The binder covered a surface made mostly of loops on a phosphotyrosine protein phosphatase I domain-containing protein from Micrococcales. Proline, alanine and valine side chains formed a nonpolar strip there, bordered by a histidine, an arginine and several aspartates.

Target sequence: MSRRSRRSVPPVAVLTVCTGNICRSPLAEQMLRMRLRDDPRFEIGSAGLHAVVGAPMDPDAATQLRAHGGDPAGLIGEQLADEHADAADLILTMTRGQRDEVVRRHPRAARRTFTLAEFAALAGSGDIDRAADPRAVIDQAGRSRSTVRLTEDQDVPDPIDATAEVHAVVASQIVGLVDTIVRTLR

Starting binder sequence: MDLERLLGGEGTEEDVRLLEEYARRRYAAVARYADERDEAYYLNVMAYLPLIAANLRAGDEDLARFYWRQFVRAMRRFARALERMEERARRR

Here is the predicted structure of the unmutated complex.
């Protein structure tokens, strides 16, 4: 079996999305990269619905990323485009409103677009066969969407203009959701 | 400069130019006392201004107003960072 050409499976592309792409989605992106750093099956990126294009990570969000062991250097706001949505196997938004907007702009992405909380609930439930194939998990989550009922308090709120304490709570919320998602996708 | 007028949707492309010049001059005066956080506050302010101008030119009043609100918030944070950098400059 060695040395024969074997067509490799493309990496599973995961895209995190918020509005500005300088607070929540870069944090989620970096936590996913850190948790999956030794798993070549995944590629992780982020974008914004109305990005602060070219801006570095928000300084208060960057403080939280550092507190969780990440490095904000080189992170830059990037506008969500058709290319991102088309290439992504999984799109994870911070809020239901953002999910609905992604789907409105990119209807072909509807079955693979979830909030963090929505996907964590579906992926962590007993209803998903945790096969070794991450694409199968994502596909099952899309088919099982109606089995999860989200409430507004499960959205990851925008921490902008908030105290350091609120920033820390929001960051911990994102990290917890990411950890749940990673446990399922591995 | 009246930031409340910007929140009211009365900001113009001339306001964008004036704010850009103001922020650049204020930062340049104290930049040698800036740490990475201070620079990020400055760069965030500077990133909003071309987005505002582009949306004003395109006639997208709603998106221009959205970026104006974000800019005003960023500017207040930058103003506090300027105060800290100016205080460091006086202590030398």
């Amino acid at each position: 079996m060695s040395r024969r050409s074997r067509r490799s499976v493309p990496p599973v592309a995961v895209l995190t999305v918020c509005t500005g792409n300088i607070c929540r989605s870069p944090l989620a992106e970096q936590m996913l990269r850190m948790r999956l750093r030794d798993d070549p099956r995944f590629e992780i990126g982020s974008a914004g619905l109305h990005a602060v294009v070219g801006a570095p990570m928000d300084p208060d969000a960057a403080t939280q990323l550092r507190a969780h062991g990440g490095d904000p250097a080189g992170l830059i706001g990037e506008q969500l485009a058709d290319e991102h949505a088309d290439a992504a196997d999984l799109i994870l938004t911070m809020t239901r409103g953002q999910r609905d907007e992604v789907v409105r702009r990119h209807p072909r992405a509807a079955r693979r677009t979830f909030t963090l909380a929505e996907f964590a609930a579906l992926a962590g439930s007993g209803d998903i066969d945790r096969a070794a194939d991450p694409r199968a998990v994502i596909d099952q989550a899309g088919r099982s969407r109606s089995t999860v009922r989200l409430t507004e308090d499960q959205d990851v709120p925008d921490p902008i203009d908030a105290t350091a304490e609120v920033h820390a709570v929001v960051a911990s919320q994102i990290v917890g959701l990411v950890d749940t998602i990673v446990r399922t996708l591995r | 400069m009246d930031l409340e007028r910007l929140l009211g949707g009365e900001g113009t492309e001339e306001d964008v130019r004036l704010l850009e010049e103001y922020a650049r001059r204020r930062y340049a005066a104290v930049a040698r006392y800036a740490d990475e956080r201070d620079e990020a506050y400055y760069l965030n302010v500077m990133a909003y201004l071309p987005l505002i101008a582009a949306n004003l030119r395109a006639g997208d009043e709603d998106l221009a107003r959205f970026y104006w609100r974000q800019f005003v918030r960023a500017m207040r944070r930058f103003a506090r960072a300027l105060e800290r950098m100016e205080e460091r400059a006086r202590r030398r």

All structures and all statements about binding came from computational prediction, and none from measurement.

In the starting model, helix 3 of the binder followed the nonpolar strip: R37, A40 and Y41 met target P59, L43 met P56, A47 met A55, and Y48 and L51 met V52. Binder E36 and R37 formed salt bridges with target R66 and D60, respectively. From helix 4, L63, F66 and Y67 gathered around target H50, R73 lay against target I160 and D161, and R77 paired with target D58 and D60. Each design below carried binder substitutions made on the running best, initially this starting sequence.

Y41Q+L63N greatly reduced predicted binding. Y41 had touched target P59 and hydrogen-bonded to D60, while L63 had rested against target H50. The new design could not be placed reliably on the target. Both substitutions removed nonpolar surface, a plausible cause, but their effects could not be separated.

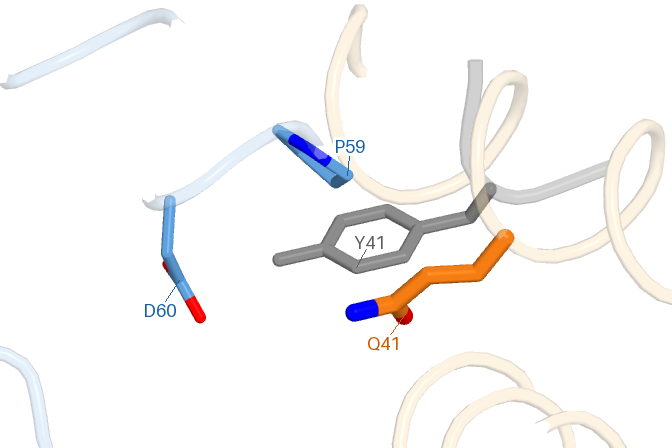
Y41Q beside target P59 and D60, with the old side chain in gray, the new one in orange and target residues in blue. Dashes in these pictures mark polar contacts in a single prediction; the description keeps to bonds found in a majority of the models.

With A40F+Y41M+R73H, predicted affinity was much lower. The original residues had contacted target P59 from helix 3 and target I160 and D161 from helix 4, and no dependable arrangement emerged without them. A phenyl ring may have been too large for the space that A40 occupied against the proline.

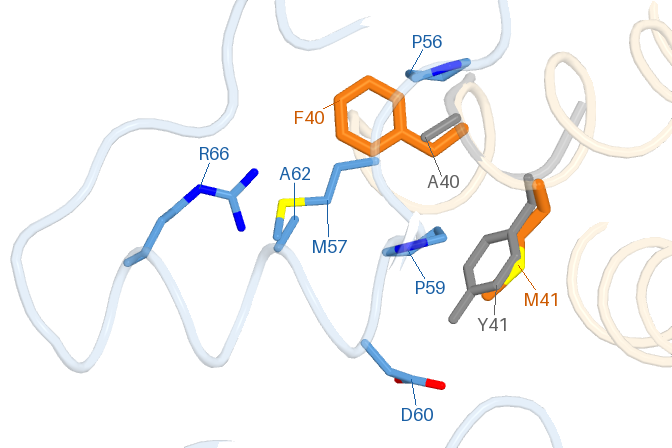
A40F and Y41M near target P56, M57, P59 and D60.

Predicted binding fell sharply for R37N+A40I+A47L, and the binder's position became uncertain. R37 had paired with target D60 and hydrogen-bonded to target T63 and the P59 backbone, and asparagine lacks both its charge and its reach. The other substitutions put branched side chains where alanines had met target P59 and A55, possibly holding the helix away.

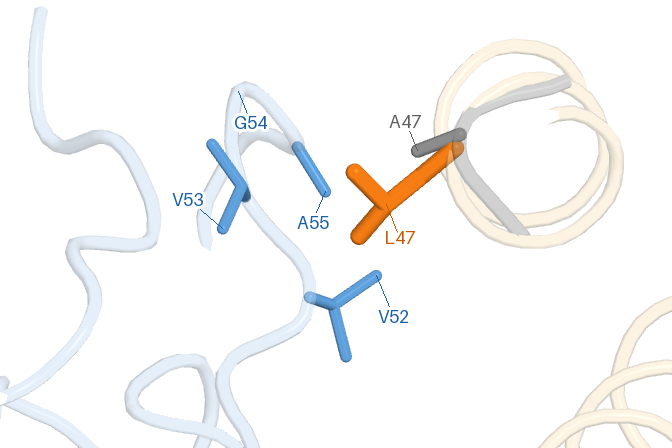
A47L laid onto the earlier pose, beside target V52, V53, G54 and A55.

The design A47K+Y48F+R73H had far lower predicted affinity. No trustworthy complex showed what became of the former contacts with target A55, V52, I160 and D161. Lysine at binder position 47 brought length and charge to a small nonpolar contact and may have contributed.

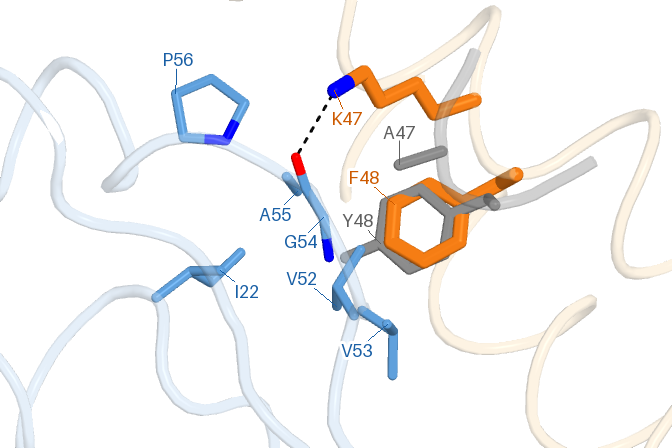
A47K and Y48F near target I22, V52, A55 and P56.

L6I left predicted binding essentially unchanged. Neither leucine nor isoleucine at this helix 1 position made a persistent target contact, and the substitution was not kept.

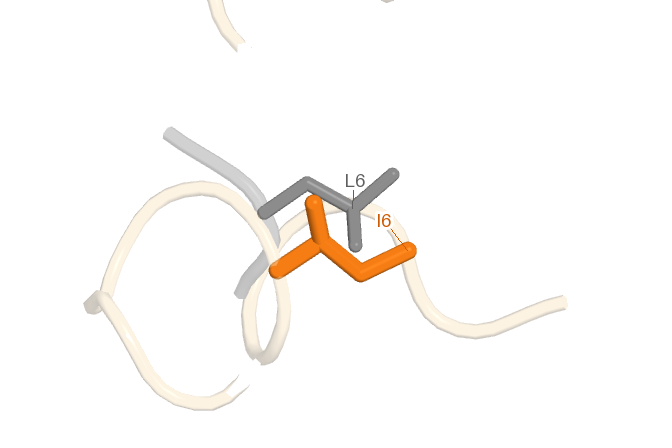
L6I, with no target residue close enough to be drawn.

R37I+L43K+A47T lowered predicted affinity by a wide margin and gave no well-defined complex. Isoleucine could not replace the salt bridge from R37 to target D60. Lysine and threonine also introduced polar groups where L43 and A47 had met target P56 and A55, whose side chains offer no hydrogen-bonding partners.

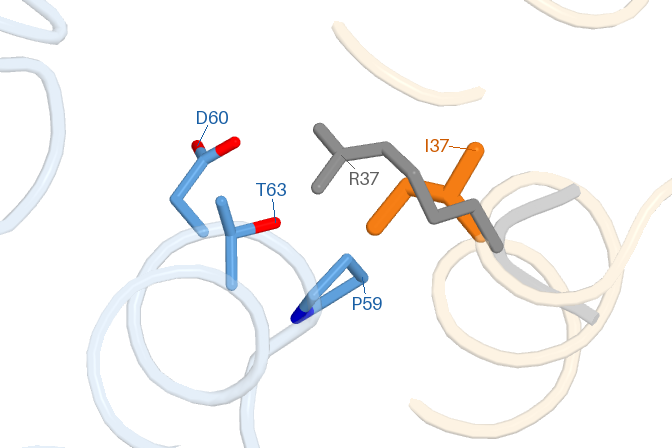
R37I laid onto the earlier pose, beside target P59, D60 and T63.

For A47Y+L51Y+R73L, predicted binding was strongly reduced. The replaced residues had touched target A55, V52 and the I160–D161 loop, respectively, and their successors' contacts could not be established. The tyrosines may have crowded the nonpolar strip. The starting sequence remained the running best.

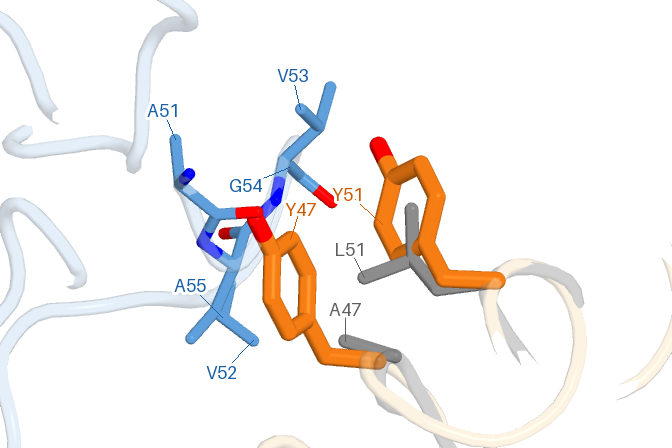
A47Y and L51Y laid onto the earlier pose, along target A51 to A55.

G8R+R73V+E86A improved predicted binding and became the running best. Binder positions 8, in helix 1, and 86, in helix 4, had no lasting target contact before or after. V73 kept the contact with target D161 but gave up that with I160. Arginine was thus dispensable here, consistent with its having formed no salt bridge to the nearby aspartate. R73V was the only interface substitution, although the other two could have shared in the gain.

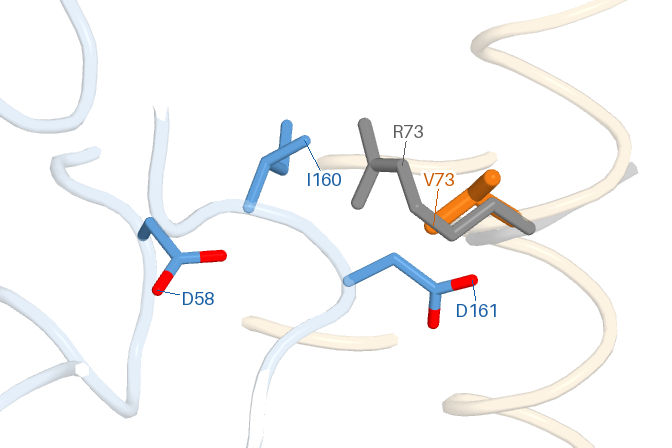
R73V near target D58, I160 and D161.

Predicted affinity was higher with V73G, which was carried forward. Valine had rested against target D161, whereas glycine only grazed it. Meanwhile, binder R77, one helical turn away, gained a salt bridge to D161, and binder R37 lost its contact with target P59. Removing the side chain probably let R77 reach the aspartate, a benefit that apparently outweighed glycine's usual cost to helix stability.

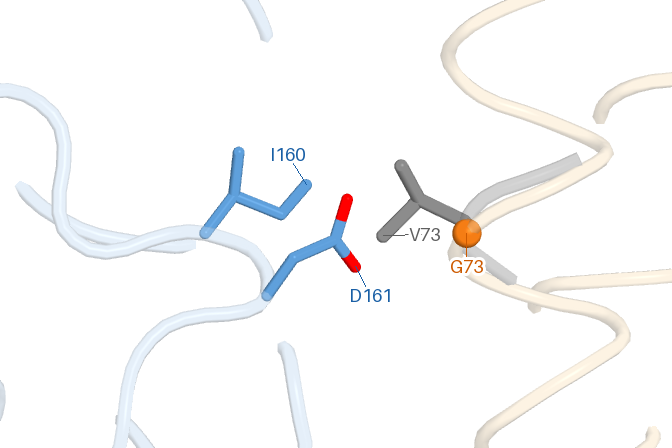
V73G beside target I160 and D161.

R37T+A40W caused a large drop in predicted affinity, leaving no reliable placement of the binder. Threonine could not sustain the salt bridge from R37 to target D60, and tryptophan put a bulky indole where a methyl group had met target P59. Either could have unsettled this part of helix 3.

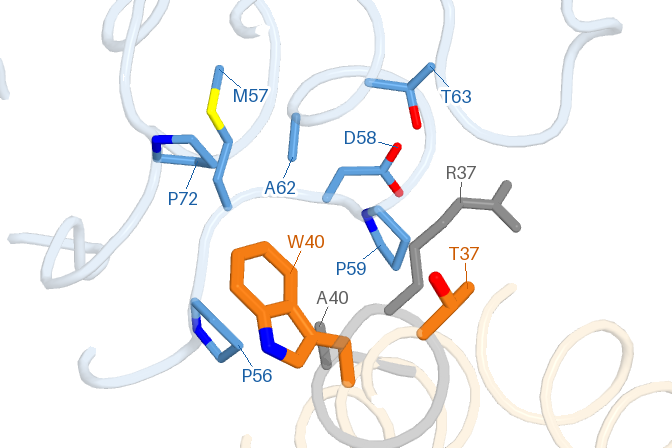
R37T and A40W near target P56, D58, P59 and T63.

After E36D+A40V+Y67L, predicted binding was much reduced. E36 had paired with target R66, A40 had touched target P59, and Y67 had lain against target H50 while hydrogen-bonding to the A51 backbone. The new contacts were uncertain, but leucine has no hydroxyl for that bond, and even valine may have been too bulky at position 40.

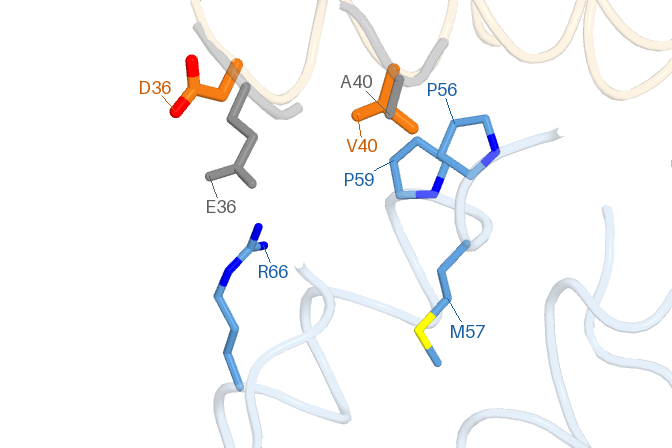
E36D and A40V near target P56, M57, P59 and R66.

Y48W+Y67T+G73K gave far lower predicted affinity and no credible docking arrangement. Tryptophan enlarged the residue facing target V52, and threonine was probably too short to reproduce the contacts of Y67 with target H50 and A51. Lysine refilled the space beside target D161, where it may have obstructed binder R77.

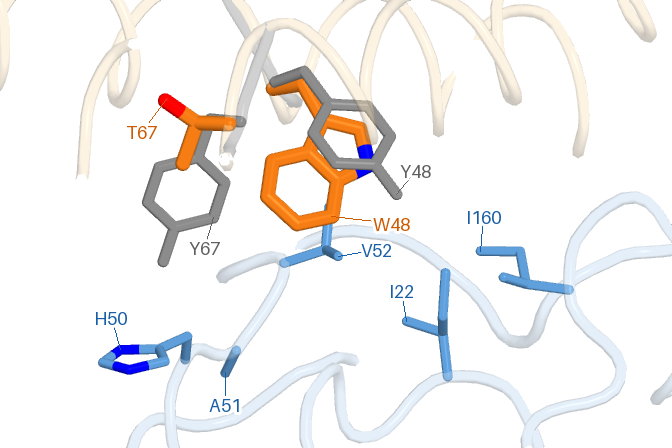
Y48W and Y67T laid onto the earlier pose, near target H50, A51 and V52.

Predicted binding was greatly reduced by A47L+Y67H. The binder was modelled in a different pose: residue 47 left target A55 for Q154, Q173 and L177, and residue 67 left target H50 and A51 to hydrogen-bond with T180. These new contacts more likely reflected a poor fit at the original site than a useful alternative.

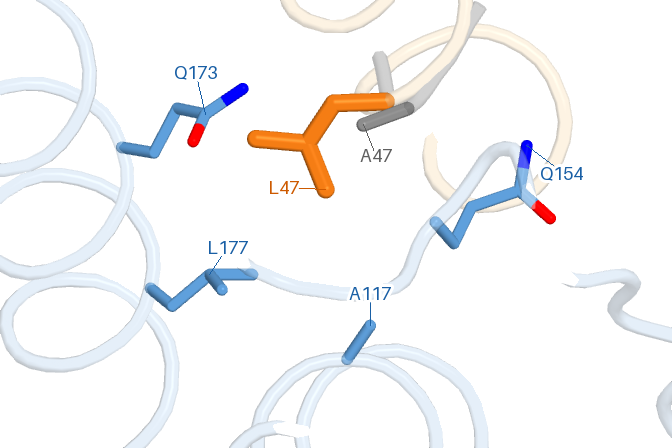
A47L near target A117, Q154, Q173 and L177, with the earlier binder superimposed on this design's pose.

With Y41L+N44H, predicted affinity was higher, and both substitutions entered the running best. L41 kept the contact with target P59 but lost the tyrosine's hydrogen bond to D60. Nearby in helix 3, N44 had touched only target P56, whereas H44 lay against A55, P56 and D58 and hydrogen-bonded to the P56 backbone. Binder R37 also regained its contact with target P59. An imidazole offers both a flat face and polar nitrogens, which seemed well suited to this loop, although N44H was not tested alone.

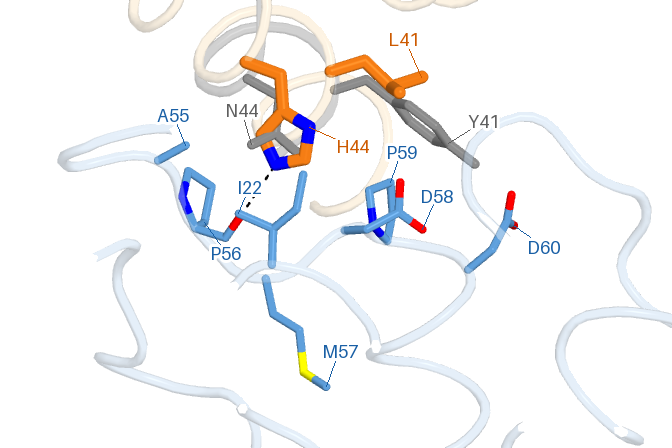
Y41L and N44H beside target A55, P56, D58, P59 and D60.

L41D made little difference to predicted binding and was not retained. Aspartate made only marginal contact with target P59, and binder R77 lost its salt bridges to target D58 and D60. The contacts did not explain why these losses cost so little. The tolerance at position 41 did suggest that H44 accounted for much of the preceding gain.

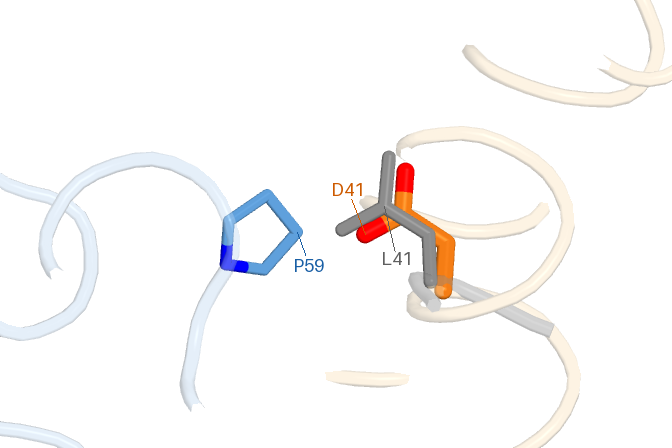
L41D beside target P59.

A47L+Y48F+F66V had much lower predicted affinity. L47 and F48 still met target A55 and V52, but V66 kept only target H50 and no longer reached T19. Binder L51 lost target V53, and binder R77 exchanged its salt bridge to D161 for a hydrogen bond to the I160 backbone. New salt bridges from binder R69 and R76 to target D158 and D161 did not compensate. Extra bulk at position 47 and the missing ring at 66 may have shifted the helices into a poorer fit.

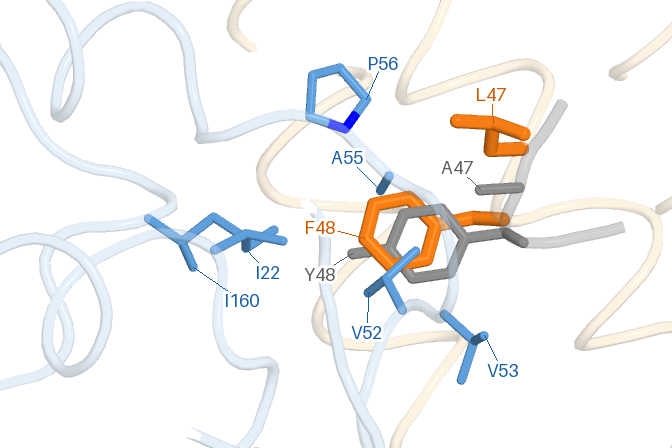
A47L and Y48F near target V52, V53, A55 and P56.

Predicted binding was about the same with E36D, and the running best kept E36. The shorter side chain lost the salt bridge to target R66, suggesting that this pair contributed little, as is common for exposed charges. By inference, the earlier loss with E36D+A40V+Y67L owed more to the other two substitutions.

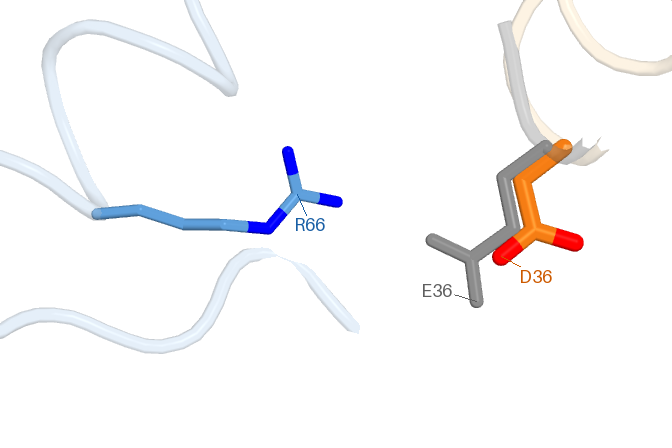
E36D beside target R66.

Y27F+H44F+L63Q reduced predicted binding severely. Binder position 27, in helix 2, made no stable target contact in either form. F44 touched target I22, P56, D58 and P59 but could not hydrogen-bond to the P56 backbone, and Q63 lost the contact with target H50. Binder A47 moved from target A55 to P56, binder F66 and Y67 gained target V52, and binder R37 and L43 lost their proline contacts. The missing hydrogen bond and the lost leucine contact were both plausible causes.

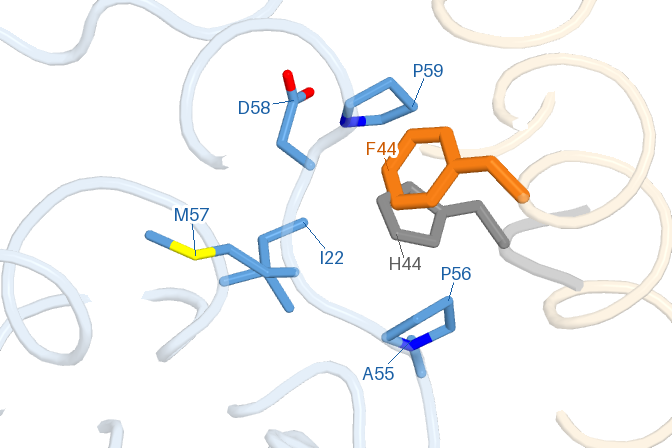
H44F near target I22, A55, P56, D58 and P59.

The best design overall was G8R+Y41L+N44H+R73G+E86A relative to the start, with far higher predicted affinity and a confidently modelled interface.

Final binder sequence: MDLERLLRGEGTEEDVRLLEEYARRRYAAVARYADERDEALYLHVMAYLPLIAANLRAGDEDLARFYWRQFVGAMRRFARALERMAERARRR

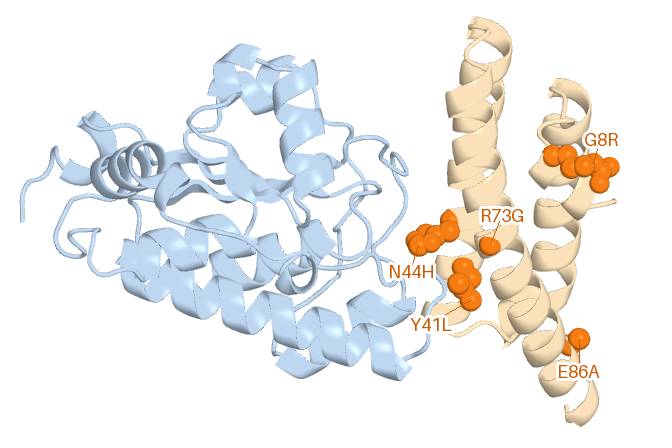
The whole final complex, with the target in pale blue, the binder in pale orange and side chains that differ from the start as orange spheres.

Taken together, the predictions favored a helix 3 lying close along the target's nonpolar strip. Small binder residues A40 and A47 faced target P59 and A55, L43 covered target P56, and Y48 and L51 covered target V52. Binder H44 supplied a ring that could also hydrogen-bond to the P56 backbone, and R37 supplied a positive charge for target D60. On helix 4, they favored nonpolar and aromatic L63, F66 and Y67 around target H50, with the tyrosine bonded to the target A51 backbone. They also favored glycine at 73, alongside an R77 that reached target D58, D60 and D161. Binder positions 36 and 41 were more forgiving. The predictions argued against enlarging binder residues 40 or 47, removing the charge at 37, making 63 polar, or replacing H44, F66 or Y67, although each of these warnings rested on designs with several substitutions at once.